Side-chain swaps in a nanobody against a DUF6950 family protein

The target was a DUF6950 family protein from Caulobacteraceae.

Target sequence: MLDRFLEEATARRFRDGEWDCQLFPAEWVLRVTGLDPAAEWRGRYSTALGRERILKRGGGPLAVMTKGAESVGLQRTSEPKRGDIGLIRVGGRHYGAVCLGGLWAVATSKGLAAVKPDEVERAWGGAAWLSS

Starting nanobody, numbered sequentially along the chain: QVQLVESGGGLVQPGGSLRLSCVDSRSFSGLYVSNWYRQAPGKERELVAALLSFFQAEYADSVKGRFTISRDNAKNTVYLQMRDLKPEDTAVYYCNLGSLITRTSRPWGQGTQVTVSS

Predicted starting complex, target first:
């Protein structure tokens, strides 16, 4: 399931409010669980400034992602594995991301990319929902 | 069968430069780690450089600051720019592409010989 999701994501175009660095991991969780961790804010912005305003009003990217992950029953993990989601930092910027193992997938304005994070600020998973 | 083709090697004096190329017959679309390895006679193949994304690369300590890995997706080509070459850089150089989605890699090519000799 993850392999197909990632393959489809390589063809997606970055668009704030539809497919962006915050919505990318939410779409994976939605695919797996049928529950949208971004339901309260998906589509409520269409620019980078609008996205930042939503994040700021929600208490920052960590608070927004934490609320979304908890709303669909994901649990915090200190040992993220392939298919878990997280908030990572690269070059002073935060990204919502999907764990690939040692690297993390992120949606960027240049498309889907894999990165080695400077820090994994927080990660969430549901081991039973990702196992096969 | 998809095949990686390395080129650009040759005989060069110490302190010289070479740019190696690695061409793949298929598109580089998707998430790939692009790697260069080298193998000197009587030694095991060792990782020299890895391009993790369009802006993140890692290097073996022995080549850091002298070698630069890059990729041109429009040309389906991975490069290794080598500067300040030393006799210990003498080896056959191989490129490798590993998919982060399928976790498979392309078959090895024949490599390209780099010889650094005065």
């Amino acid at each position: 399931m993850l392999d197909r999701f990632l393959e489809e994501a390589t063809a997606r175009r970055f668009r704030d409010g539809e497919w962006d660095c915050q919505l990318f991991p939410a779409e994976w969780v939605l695919r797996v669980t049928g529950l949208d961790p971004a339901a309260e804010w998906r589509g409520r912005y269409s620019t980078a400034l609008g996205r930042e305003r939503i994040l700021k009003r929600g208490g920052g990217p960590l608070a927004v992602m934490t609320k979304g992950a908890e709303s669909v029953g994901l649990q915090r993990t200190s040992e993220p594995k392939r298919g878990d989601i997280g908030l990572i930092r690269v070059g002073g910027r935060h990204y919502g991301a999907v764990c690939l193992g040692g690297l993390w997938a992120v949606a960027t304005s240049k498309g889907l990319a894999a990165v080695k994070p400077d820090e994994v600020e927080r990660a969430w998973g549901g081991a039973a929902w990702l196992s096969s | 069968q998809v095949q990686l083709v390395e080129s650009g090697g040759g005989l060069v004096q110490p302190g010289g430069s070479l740019r190696l190329s690695c061409v793949d017959s298929r598109s580089f679309s998707g998430l790939y780690v692009s790697n260069w390895y080298r193998q000197a006679p009587g030694k095991e193949r060792e990782l020299v450089a890895a391009l993790l994304s369009f802006f993140q690369a890692e290097y073996a300590d022995s080549v850091k600051g002298r070698f630069t890995i890059s990729r041109d997706n429009a040309k389906n080509t991975v490069y290794l720019q080598m500067r300040d070459l030393k006799p210990e850089d003498t080896a056959v150089y191989y490129c490798n592409l590993g998919s982060l989605i399928t976790r498979t890699s392309r078959p090895w090519g024949q490599g390209t010989q780099v010889t650094v000799s005065s």

All structures and binding effects described here were predicted by computation, and none was measured.

The first mutant, with asparagine in place of Gly30 in CDR1 and valine in place of Phe55 in CDR2, was predicted to bind more weakly than the starting design. Gly30 had grazed target Thr10 and Phe55 had packed against target Val115, but neither replacement made a lasting contact. Valine may have been too short to reach. The starting design remained the current lead.

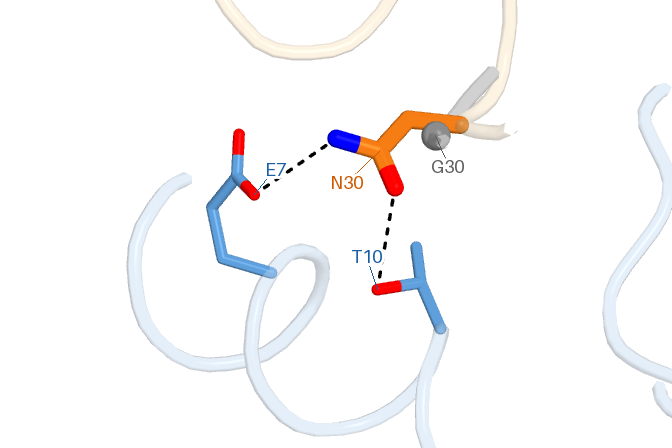
Asparagine in place of Gly30 near target Glu7 and Thr10, with the old residue gray, the new orange and the target blue. Only one of the repeated predictions is pictured each time, with dashes for its possible hydrogen bonds; a bond that most other predictions lack is treated as absent in the text.

Histidine in place of Phe54 in CDR2, with glutamate in place of Gly98 in CDR3, gave a better predicted binder, which became the current lead. Phe54 had rested on target Lys110 and Ala113, whereas histidine lay against Thr108 and Lys110. A polar ring plausibly suited these polar neighbors, although Glu98, which made no stable contact, could have helped indirectly.

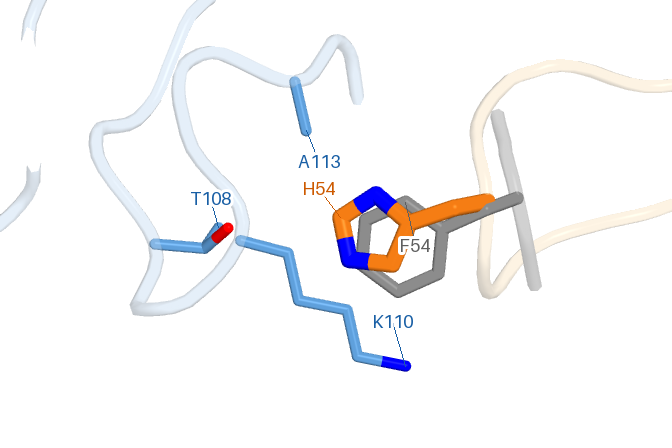
Histidine in place of Phe54, beside target Thr108, Lys110 and Ala113.

With lysine in place of Tyr32 in CDR1 and leucine in place of Phe55, the next mutant was predicted to bind more tightly and took over as the current lead. Position 32 stayed off the target, but leucine added target Ala113 to the Val115 contact. Binder Leu31 also gained target Leu6 and Ala105, and binder Ser53 gained Ala113. Leucine, longer than valine and slimmer than phenylalanine, may have let the loops settle closer.

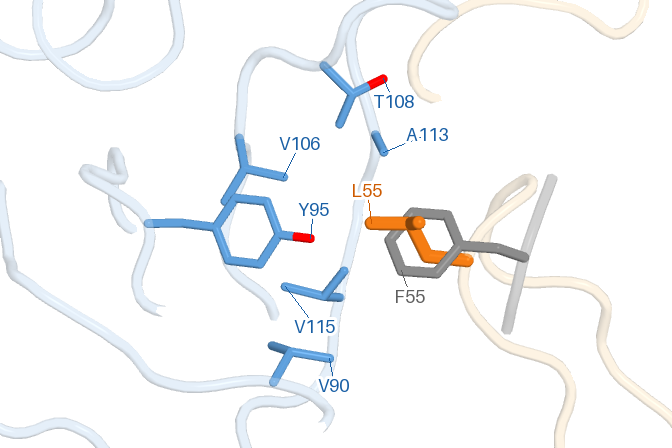
Leucine in place of Phe55, near target Ala113 and Val115.

Serine in place of Ala57 in CDR2 and arginine in place of Thr102 in CDR3 left predicted binding about the same, and neither was kept at this stage. Position 57 made no lasting contact either way. Arginine traded threonine's faint touch on target Asp3 for a salt bridge with Glu7, but such pairs often gain little when they must compete with water.

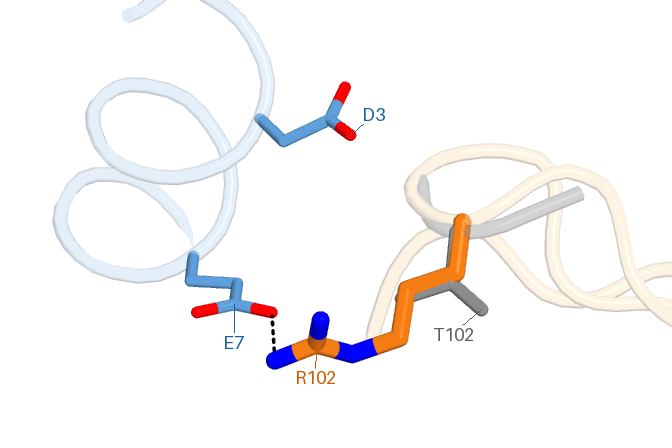
Arginine in place of Thr102, near target Asp3 and Glu7.

A mutant carrying isoleucine in place of Leu31 and phenylalanine in place of Thr102 was a far poorer predicted binder. Leu31 had filled a hydrophobic patch formed by target Leu6, Leu100, Ala105, Leu112, Ala113 and Ala114. Isoleucine, which branches nearer the backbone, kept only Leu112 and Ala114, suggesting that shape mattered here. Phe102 merely brushed target Glu7, and binder Ile101 lost its contact with that residue.

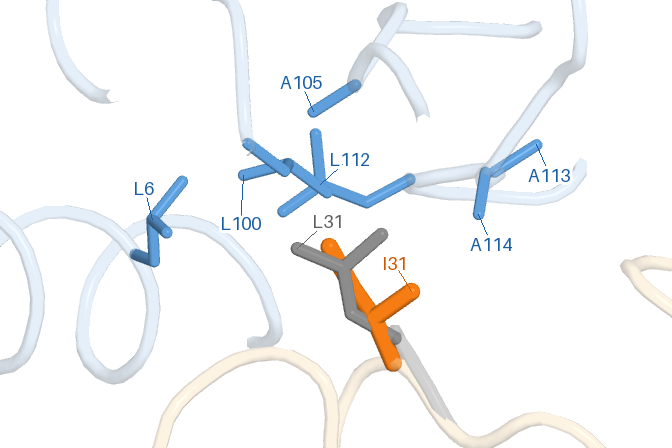
Isoleucine in place of Leu31, among target Leu6, Leu100, Ala105 and Leu112 to Ala114.

Methionine in place of Leu52 and glycine in place of Ser53, both in CDR2, made predicted binding much weaker. Methionine preserved leucine's contact with target Leu103. Glycine, however, lost serine's packing on target Ala113 and Ala114 and its hydrogen bond to the Ala114 backbone, the likelier source of the decline.

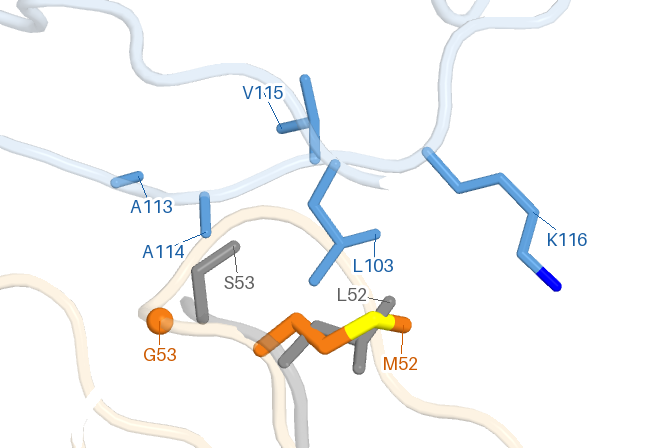
Methionine and glycine in place of Leu52 and Ser53, near target Leu103, Ala113 and Ala114.

When glutamate stood in place of His54 and tryptophan in place of Gln56 in CDR2, the nanobody was predicted to bind far more weakly, with no reliable pose. In the current lead, His54 hydrogen-bonded to target Thr108, while Gln56 lay on Val115 and hydrogen-bonded to the Lys116 backbone. Bulky tryptophan or a new negative charge could have disrupted this polar arrangement.

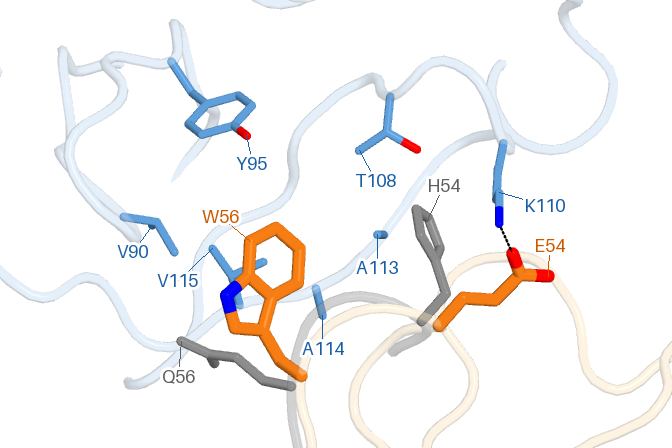
Glutamate and tryptophan in place of His54 and Gln56, near target Thr108, Lys110 and Val115.

Glutamate in place of Leu52, together with glutamine in place of the binder's Leu100 in CDR3, produced a poorer predicted binder. The contacts were unchanged: both positions touched target Leu103, and Gln100 retained the packing on target Leu100 and a backbone hydrogen bond to Arg82. The cost presumably came from setting polar groups against leucines.

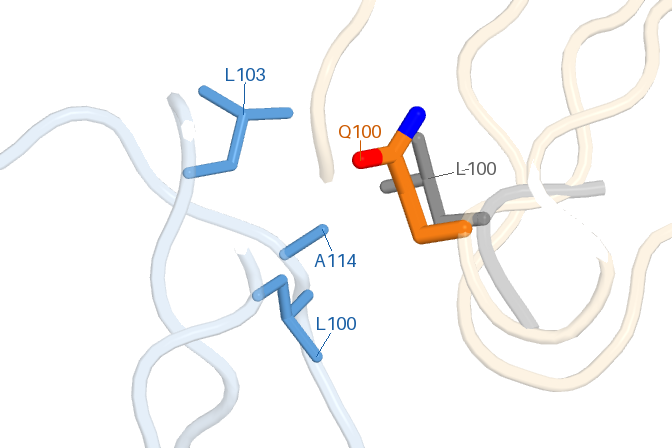
Glutamine in place of binder Leu100, beside target Leu100, Leu103 and Ala114.

The mutant with leucine in place of Lys32 and proline in place of His54 was predicted to bind much more weakly. Position 32 again stayed clear of the target, while proline gave up histidine's contacts with target Thr108 and Lys110. Binder Leu31 also lost target Leu6, Ala105 and Ala114, so proline's rigid backbone or the swap next to Leu31 may have shifted the loops.

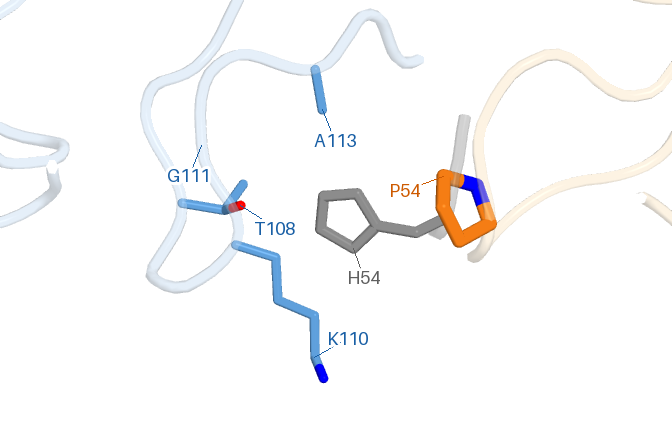
Proline in place of His54, near target Thr108 and Lys110.

Alanine in place of Gln56 and tyrosine in place of Ile101 in CDR3 yielded a far poorer predicted binder that could not be placed with confidence. Ile101 had packed against Asp3, Leu6 and Glu7 on a target helix, with its backbone hydrogen-bonded to Arg82. Tyrosine may have been too large there, and alanine lacked glutamine's reach and amide group.

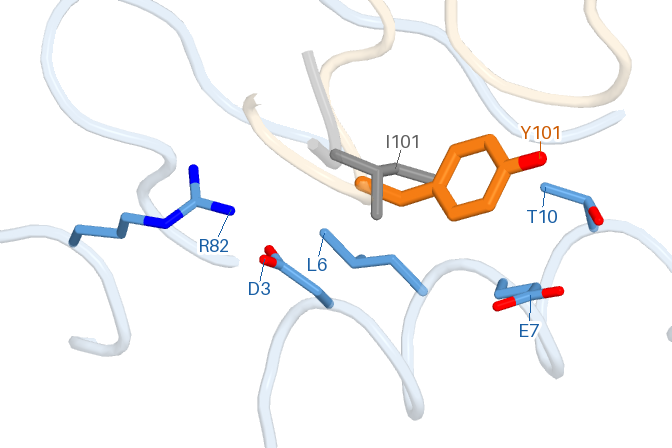
Tyrosine in place of Ile101, near target Asp3, Leu6, Glu7 and Arg82.

Another mutant combined leucine in place of Ser34 in CDR1, serine in place of Ala57, aspartate in place of Ser99 in CDR3 and arginine in place of Thr102. It was predicted to bind more tightly and became the current lead. Only Arg102 made a lasting contact, again a salt bridge with target Glu7. Since Ser57 and Arg102 together had made little difference earlier, the gain probably required Leu34, Asp99 or both, for reasons the contacts did not reveal.

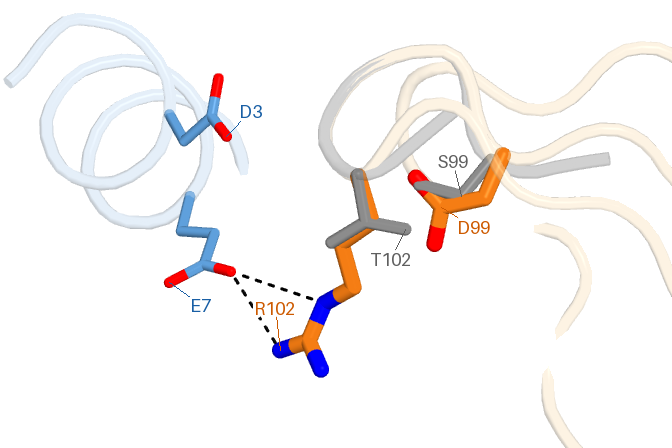
Aspartate and arginine in place of Ser99 and Thr102, with target Asp3 and Glu7.

Glutamate in place of both Leu31 and Gln56 weakened predicted binding sharply and left the pose uncertain. Burying a charge in the hydrophobic patch that Leu31 had filled would be costly. Glutamate also could not donate a hydrogen bond to the target's Lys116 backbone as glutamine could.

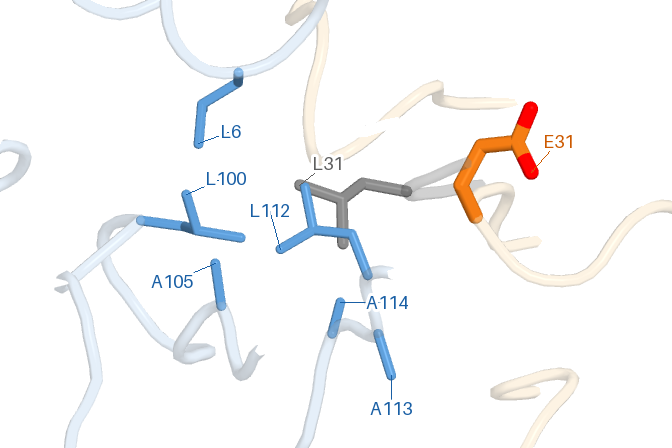
Glutamate in place of Leu31, among target Leu6, Leu100, Ala105 and Leu112 to Ala114.

Alanine in place of Ser53, aspartate in place of binder Leu100, leucine in place of Ile101 and phenylalanine in place of Arg102 together made a much poorer predicted binder, with no dependable pose. The swaps removed the serine hydroxyl near target Ala114, put a charge beside target Leu100 and Leu103, reshaped the helix contact and ruled out the Glu7 salt bridge. Their separate effects could not be distinguished.

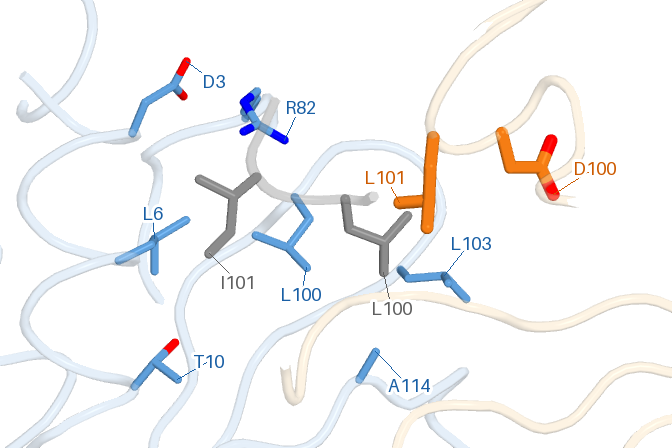
Aspartate and leucine in place of binder Leu100 and Ile101, laid onto the current lead's pose near target Leu6, Arg82, Leu100 and Leu103.

With tyrosine in place of Leu31 and lysine in place of Arg103 in CDR3, predicted binding was far weaker. Tyrosine held only Leu112 and Ala113 of the target's hydrophobic patch, suggesting another mismatch in shape. Arg103 had packed against target Arg82 despite their like charges, and lysine lost that contact.

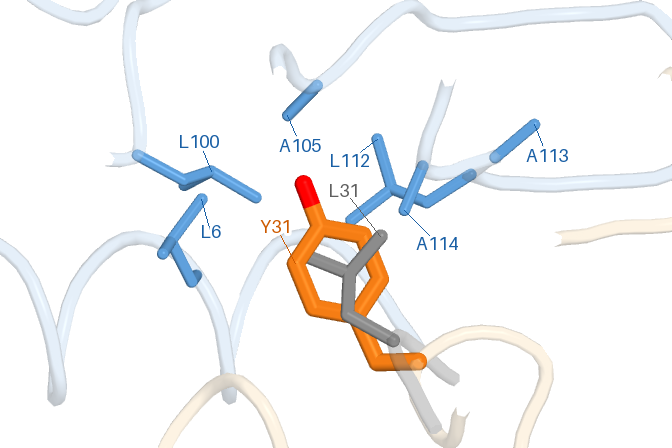
Tyrosine in place of Leu31, among target Leu6, Leu100, Ala105 and Leu112 to Ala114.

A mutant bearing glutamine in place of His54 and leucine in place of Gln56 was predicted to bind far more weakly. Gln54 only skimmed target Lys110, and Leu56 kept Val115, but the hydrogen bonds to Thr108 and the Lys116 backbone both disappeared. Binder Leu31 and Ser53 also lost some packing, as though those bonds had helped seat the wider interface.

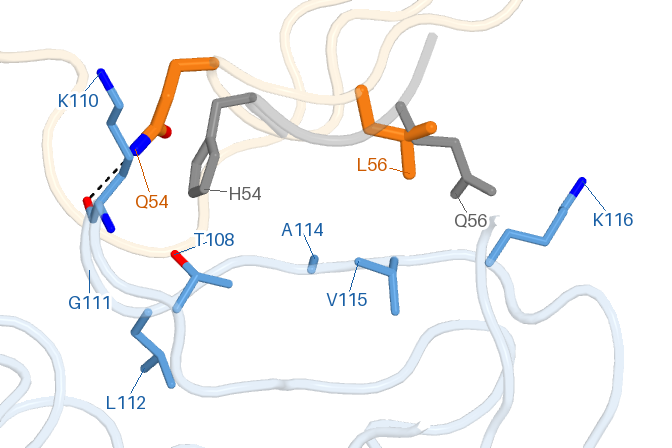
Glutamine and leucine in place of His54 and Gln56, near target Thr108, Lys110, Val115 and Lys116.

Asparagine in place of Ser53 and aspartate in place of Glu58, both in CDR2, gave a poorer predicted binder. The hydrogen bond to target Ala114 and position 58's salt bridge with Lys116 survived. Yet asparagine lost serine's packing on Ala113 and Ala114, and binder His54 parted from target Thr108. The larger side chain at 53 may have nudged the loop outward.

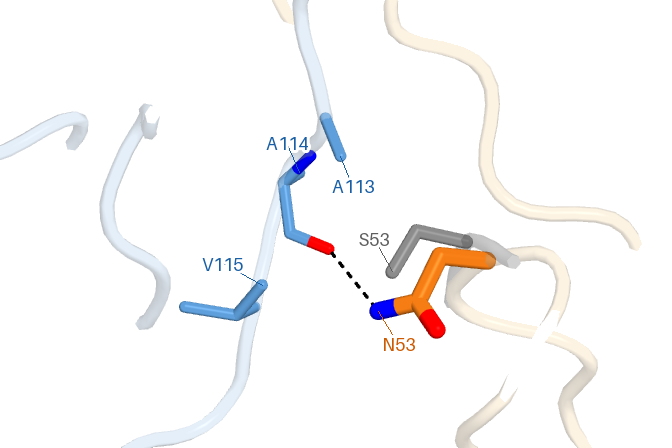
Asparagine in place of Ser53, beside target Ala113, Ala114 and Val115.

The best design overall was the current lead, a far better predicted binder than the start, with a confidently modelled interface. It carried Lys32, Leu34, His54, Leu55, Ser57, Glu98, Asp99 and Arg102.

Final sequence: QVQLVESGGGLVQPGGSLRLSCVDSRSFSGLKVLNWYRQAPGKERELVAALLSHLQSEYADSVKGRFTISRDNAKNTVYLQMRDLKPEDTAVYYCNLEDLIRRTSRPWGQGTQVTVSS

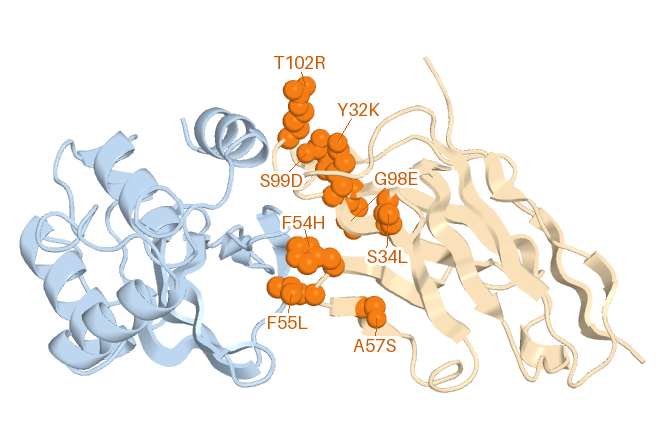
The final complex, with the target pale blue, the binder pale orange and side chains that differ from the start as orange spheres.

Because the swaps came in groups, the preferences at single positions remain inferences. The predictions favored a binder that fitted the target's hydrophobic surface closely: Leu31 in the patch around target Leu112 to Ala114, Leu55 on target Ala113 and Val115, Leu52 and Leu100 on target Leu103, and Ile101 against the helix. They also favored polar partners at binder positions 53, 54 and 56, namely a small serine for the target's Ala114 backbone, histidine for Thr108 and glutamine for the Lys116 backbone. Binder Glu58 and Arg102 paired with target Lys116 and Glu7, though the latter bridge showed no clear benefit by itself. The predictions argued against reshaping Leu31, placing polar or charged groups on the hydrophobic surface, and giving up the CDR2 hydrogen bonds.